Biochemist: A loop tryptophan stands out at this site on the target, a putative ribosomal-protein-alanine acetyltransferase from Rhodobacterales.

The target sequence is: MTTPAALAATHALAFTDQRPWSADEFADLMDQFGVAVIGDAHSFILTRTIAGEAEILTLATAPAHQRKGLARNHLKTLLEQRLDRVFLEVAVNNVPAIALYTAAGFQIIGRRRHYYHLTSGEMVDAQVMAWAPKP

The starting minibinder is: MEIVRVRAKDLSPEELKEYLKMRIMRATKTTPHPNPNRRPYGFYKVEKTEDGLVFIRFYELDDPDNPFSVLIVDLR

The two are predicted to dock like this:
């Protein structure tokens, strides 16, 4: 069973340059309309889906479980749902995640300047990416 | 610029309310937000037409004259 605390632990291991999300923050999100987890505490996607449109809120794989295709498989599971669009934001310096999303058919649709505050004090842009099924 | 159309009659009232909230949260990123590492980013403007369309235009704070996305809600 996947718990907010387990998700928070994995998130903290996966995102070392940002303030990790707390277990309470995950609990709050998981109680919101349309929010679901794909995967488990070792590797997961947290999504919000409403009216056929999904937003990837975060995607995390614990370092011990990386490079095994888990994130790619979970993303495939999401995209196999009957969705009209999937939307996400990702730090421009998160090259592995951008590559993952691009390989799955996401396209860059925008950029948000100085969007993320890193723990170093640095601010980084976000890439805005979207996916839609082929006609 | 992204243009998205949704027909209100295809959604329950709860779905429509939650969808609009999601789009506004995505565009404005007001605090507190689920991702605490984000800053407030934008704003929106609403235009209702007499024939039952609602245009919601989303703007960046740094580019307030040019919307980056438009959501068209068809109430007809």
């Amino acid at each position: 069973m996947t718990t907010p605390a387990a998700l928070a632990a994995t998130h903290a291991l996966a995102f070392t340059d940002q303030r990790p999300w707390s277990a309470d923050e995950f609990a709050d999100l998981m109680d919101q309309f349309g929010v679901a987890v794909i995967g488990d505490a070792h590797s997961f996607i947290l999504t919000r889906t409403i009216a056929g449109e999904a937003e990837i809120l975060t995607l995390a794989t614990a370092p011990a479980h990386q490079r095994k295709g888990l994130a790619r498989n979970h993303l495939k599971t999401l995209l196999e749902q009957r969705l009209d669009r999937v939307f996400l934001e990702v730090a421009v310096n998160n090259v592995p995640a951008i590559a993952l999303y691009t390989a799955a058919g996401f396209q860059i649709i925008g950029r948000r300047r100085h969007y993320y505050h890193l723990t170093s004090g640095e601010m980084v842009d976000a890439q805005v990416m979207a996916w839609a099924p082929k006609p | 610029m992204e243009i998205v159309r949704v027909r209100a009659k295809d959604l329950s009232p709860e779905e429509l309310k939650e969808y609009l909230k999601m789009r506004i949260m995505r565009a404005t990123k007001t605090t507190p937000h689920p991702n605490p590492n984000r800053r407030p980013y934008g704003f929106y403007k609403v235009e209702k037409t007499e024939d039952g369309l609602v245009f919601i235009r989303f703007y960046e704070l740094d580019d307030p004259d040019n919307p980056f996305s438009v959501l068209i809600v068809d109430l007809r």

How do they meet?

Structural biologist: The binder's first helix lies against the target's F33, I50 and E53, and the following loop reaches the target's W21 and Y115. All structures and binding outcomes here come from computation, not measurement.

Biochemist: Does E2Q+H33K+D62E reduce binding to the target?

Structural biologist: No, predicted binding increases, and this becomes the working design. In the binder's loop, K33 rests against the target's W21, whereas histidine had no steady partner. Binder position 2 loses its salt bridge to target R85, while position 62 keeps one to target R113. Lysine's long chain may suit the tryptophan ring, but the mutations share the credit.

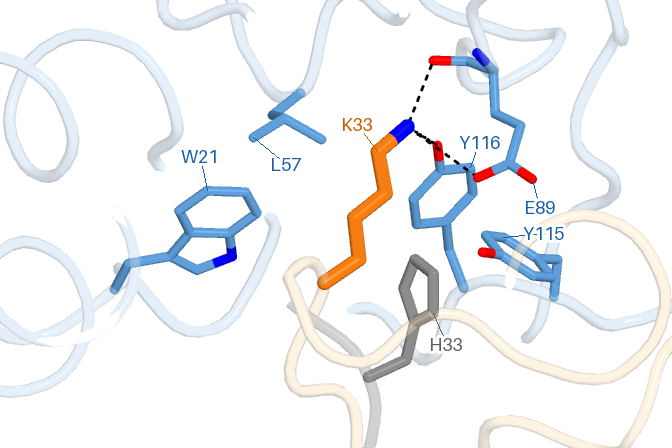
H33K, with the old side chain gray, the new one orange, and target residues including W21, L57 and E89 blue. These views use one predicted model apiece and draw its polar contacts as dashes; the discussion ignores those that don't recur across predictions.

Biochemist: True or false: R23T+R26Q+T30E makes it a weaker binder.

Structural biologist: True, it is predicted to be far weaker, with no reliable pose. The binder's helix loses R26, which formed salt bridges with the target's E53 and E55. Removing two arginines and adding an acid near those glutamates may be unfavorable.

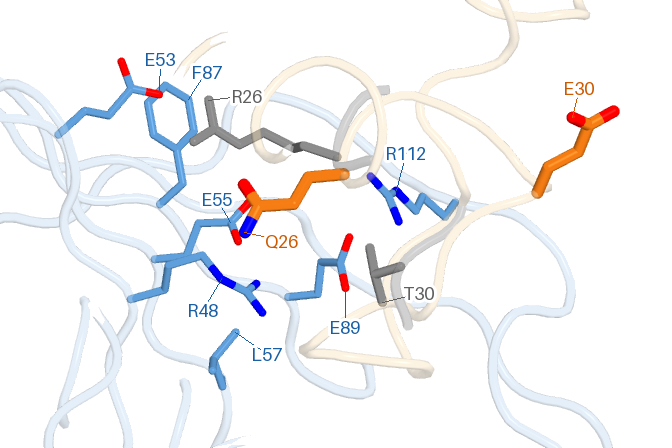
R26Q and T30E laid onto the earlier pose, near target E53, E55 and F87.

Biochemist: Is binding lower or higher after V4Y+Y41P+E62Q?

Structural biologist: Lower, in the prediction. Binder strand position 4 still meets target R85, but proline only grazes target R112, where tyrosine packed, and glutamine gives up the salt bridge to target R113. Either loss could matter.

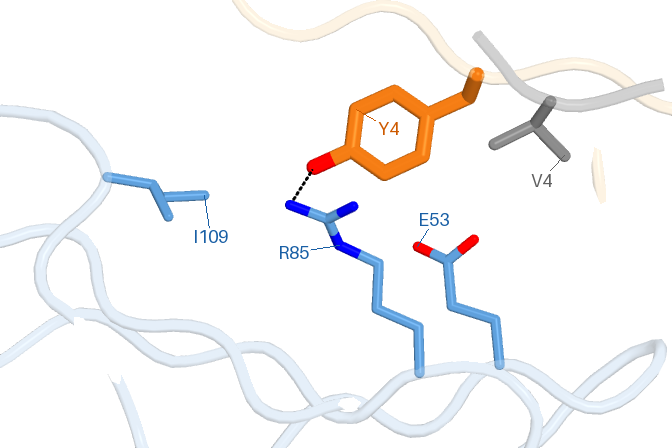
V4Y with target E53, R85 and I109.

Biochemist: Does N37S reduce binding?

Structural biologist: No, predicted binding holds. Neither side chain finds a steady target partner from this loop position, and the working design keeps asparagine.

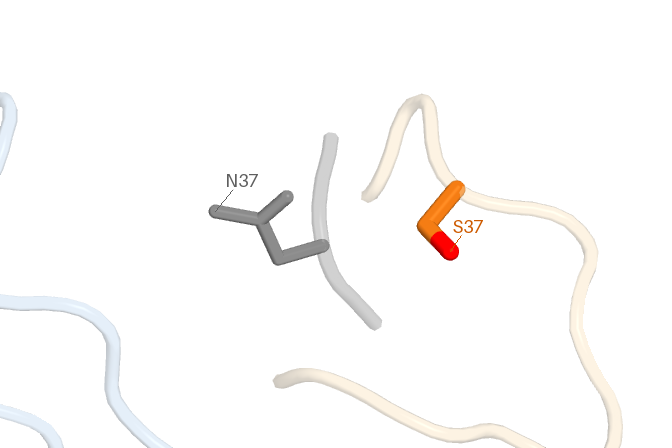
N37S, with no target residue close enough to draw.

Biochemist: True or false: E18N weakens the binder.

Structural biologist: False; its computed binding barely shifts. The shorter helix residue stays against the target's F33 and lets go of I50, so the charge seems dispensable. The mutation is not kept.

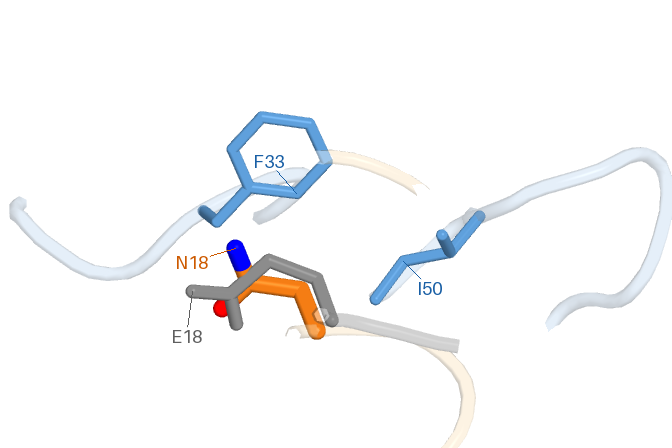
E18N beside target F33 and I50.

Biochemist: Is binding lower or higher after E18L?

Structural biologist: Much lower, as modelled. Leucine reaches the target's F33 and I50, seemingly good hydrophobic partners. However, the binder's E14 loses target F33, and its M22 and R26 lose contacts with target E55, suggesting that the helix sits less well.

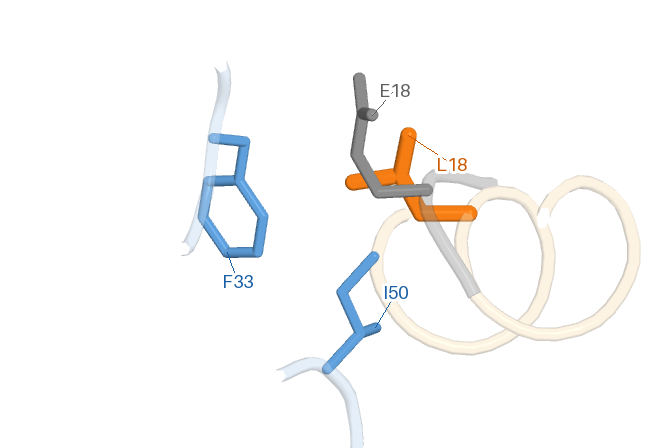
E18L beside target F33 and I50.

Biochemist: Does L11V+M22I+R23Y reduce binding?

Structural biologist: Yes, predicted binding falls sharply, and no dependable pose emerges. The binder's L11 lay against target A51, and its M22 fitted among target R48, I50, E53 and E55. Branched isoleucine may fit there less well than flexible methionine, though this variant cannot separate the causes.

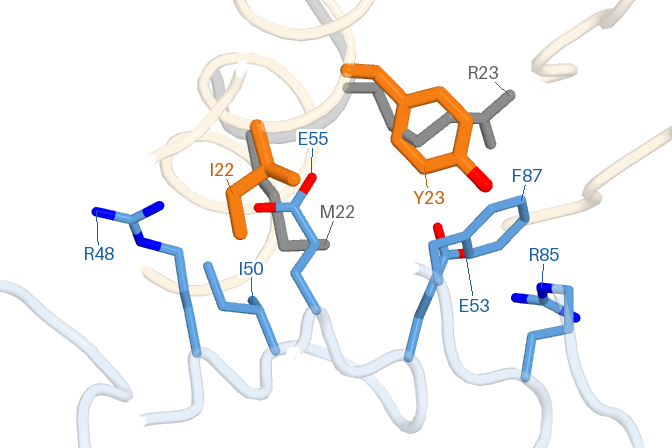
M22I and R23Y laid onto the earlier pose, near target R48, I50 and E53.

Biochemist: True or false: Q2R+M22I+R26Y makes it a weaker binder.

Structural biologist: True, far weaker by prediction, and its placement is uncertain. The binder again loses M22, tyrosine cannot replace the salt bridges to target E53 and E55, and the new arginine might repel target R85.

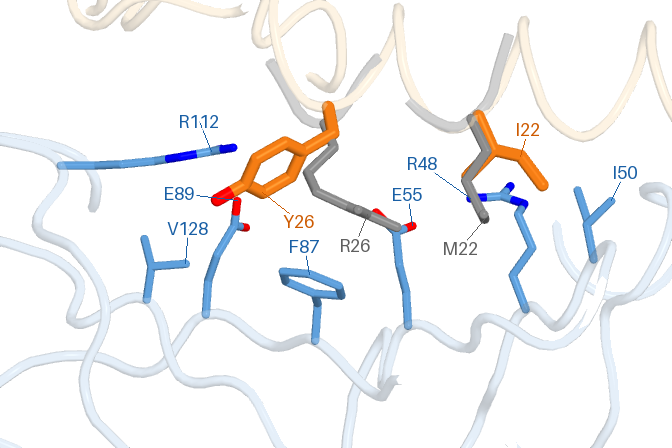
R26Y and M22I laid onto the earlier pose, near target I50, E55 and F87.

Biochemist: Is binding lower or higher after R26I+K29G?

Structural biologist: Higher, the model says, and this is the new working design. Isoleucine forfeits the salt bridges but retains packing against the target's E55 and F87 and the backbone hydrogen bond to its R112. Glycine may let the loop settle, since binder P32, K33 and Y41 gain contacts with target Q32, L57 and R113, respectively. Neither mutation appears alone.

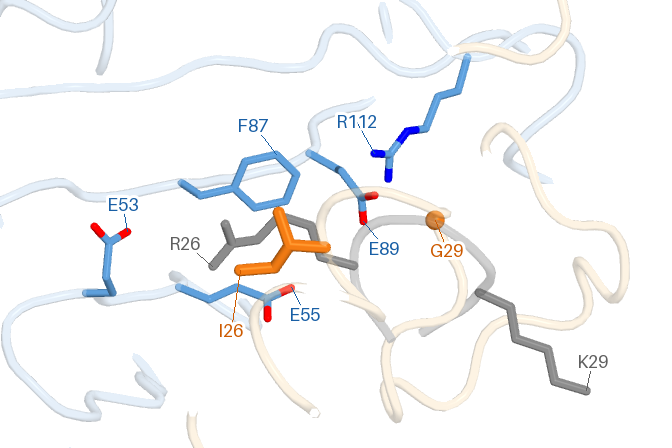
R26I and K29G with target E55, F87, E89 and R112.

Biochemist: Does A27S reduce binding?

Structural biologist: Yes, predicted binding drops steeply. This helix alanine only brushes target R112, and serine makes no lasting contact. Binder P32 loses target Q32 and binder Y41 loses its hydrogen bond, although binder R38 gains contacts. Serine's lower helix propensity may contribute.

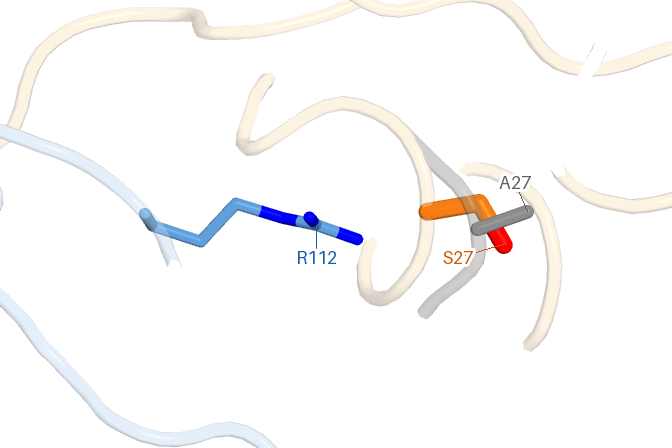
A27S near target R112.

Biochemist: True or false: Q2S+I26S weakens the binder.

Structural biologist: True, it is expected to be far weaker, with no convincing pose. Binder Q2 lay against target R85, and binder I26 against target E55 and F87. Serine is probably too small to replace that packing.

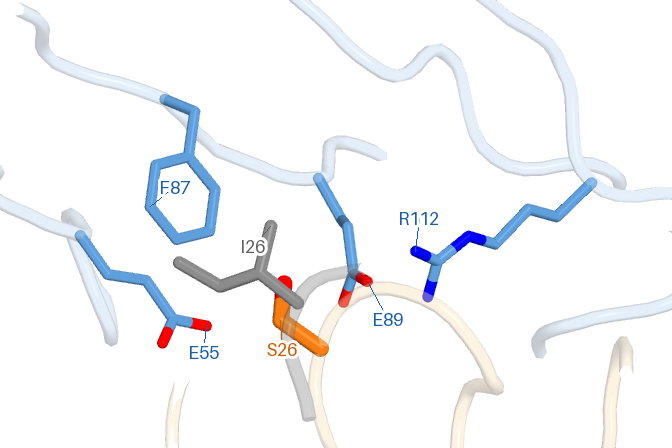
I26S with target E55, F87, E89 and R112.

Biochemist: Is binding lower or higher after A27L?

Structural biologist: Far lower, as computed. Leucine still only skims target R112, and binder P32 loses target Q32, which hardly explains so large a drop. With serine also disfavored, I infer that this position needs something small and nonpolar.

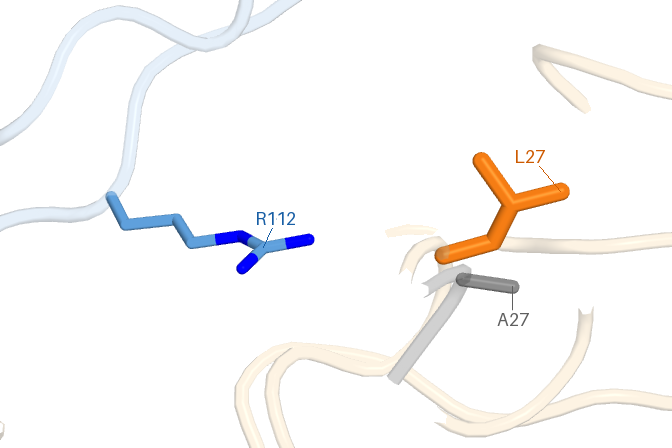
A27L near target R112.

Biochemist: Does N37S reduce binding in the current working design?

Structural biologist: No, it raises predicted binding and is carried forward. Serine settles against the target's Y115, which asparagine only grazed. The same mutation was neutral before R26I+K29G, so that pair may have positioned the loop to use it.

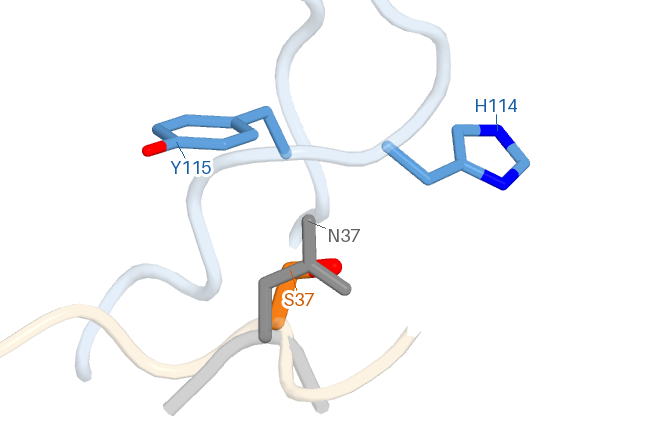
N37S beside target H114 and Y115.

Biochemist: True or false: P34F makes it a weaker binder.

Structural biologist: True, much weaker in the model. The loop proline sat against the target's W21 and E25, with a backbone hydrogen bond to W21. Phenylalanine meets target R48 instead, the pose shifts, and binder K33 loses target W21 and its salt bridge to target E55.

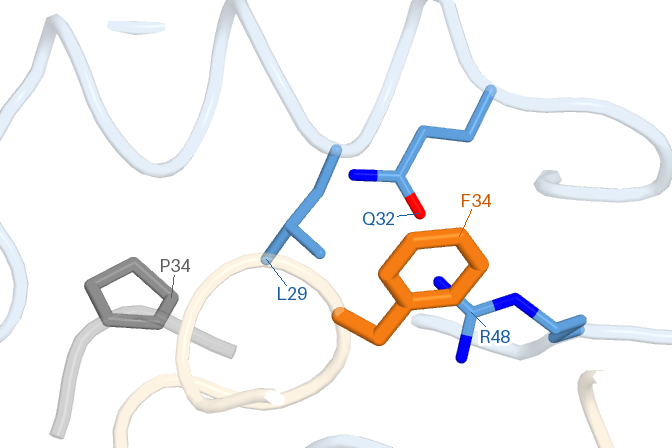
P34F with target L29, Q32 and R48.

Biochemist: Is binding lower or higher after L11I+P34V?

Structural biologist: Far lower, by prediction. Isoleucine scarcely reaches target A51, valine makes only glancing contacts, and the pose again shifts, separating binder K33 from target W21. Both replacements suggest that proline's rigid ring organizes this loop, though L11I may contribute here.

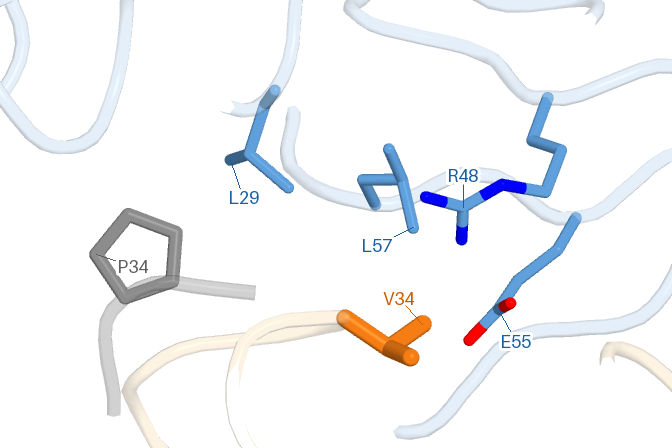
P34V with target L29, R48, E55 and L57.

Biochemist: Does Q2E+N35D+Y41G reduce binding?

Structural biologist: Yes, the predicted loss is large. The new acids form salt bridges with the target's R85 and R19, but glycine abandons tyrosine's contacts with target R112, R113 and Y115, and binder K33 loses target W21, E55 and L57. The new charge pairs apparently cannot compensate.

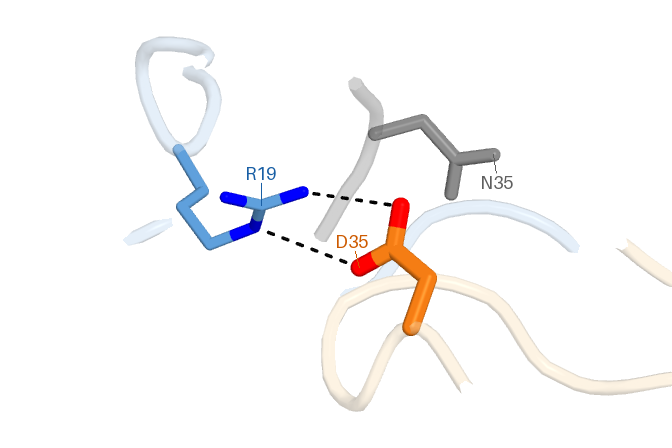
N35D beside target R19.

Biochemist: True or false: Q2E alone weakens the binder.

Structural biologist: False; computed binding is essentially unchanged, and glutamine stays. Restoring the strand's salt bridge to target R85 brings no clear benefit. That points to N35D, Y41G or both for the previous loss.

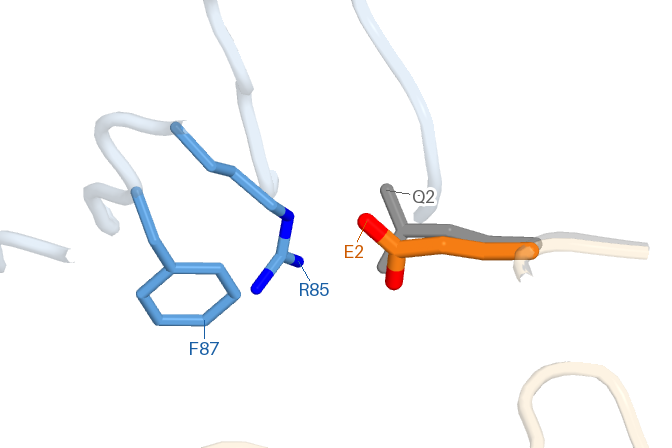
Q2E with target R85 and F87.

Biochemist: Which design comes out best overall?

Structural biologist: The one carrying E2Q+R26I+K29G+H33K+N37S+D62E. It is predicted to bind far better than the start, with a confidently modelled interface.

Its sequence is: MQIVRVRAKDLSPEELKEYLKMRIMIATGTTPKPNPSRRPYGFYKVEKTEDGLVFIRFYELEDPDNPFSVLIVDLR

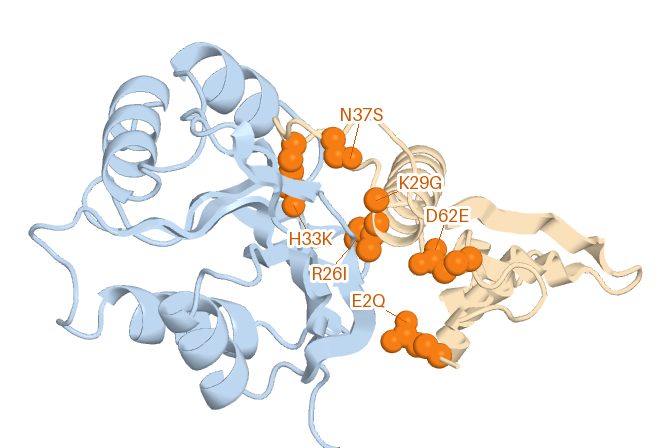
The final complex, with the target pale blue, the binder pale orange and side chains that differ from the start as orange spheres.

Biochemist: What does this target want from a binder?

Structural biologist: The predictions favor a helix that sets Y19 and flexible M22 against the target's I50 and E53, with a side chain at binder position 26 that can pack against target E55 and F87. Isoleucine serves there alongside G29, so a positive charge is not essential. Binder position 27 does best as alanine, and position 18 as a polar residue.

In the binder's loop, they favor lysine at 33, reaching the target's W21, E55 and E89; proline at 34 against that tryptophan; serine at 37 against target Y115; and tyrosine at 41 across target R112, R113 and Y115. Binder Y19 is never varied, and the evidence for positions 22, 26, 29, 33 and 41 comes from combined mutations.

They argue against leucine at binder position 18, larger or polar residues at 27, replacing P34, and trading the loop's packing for extra salt bridges.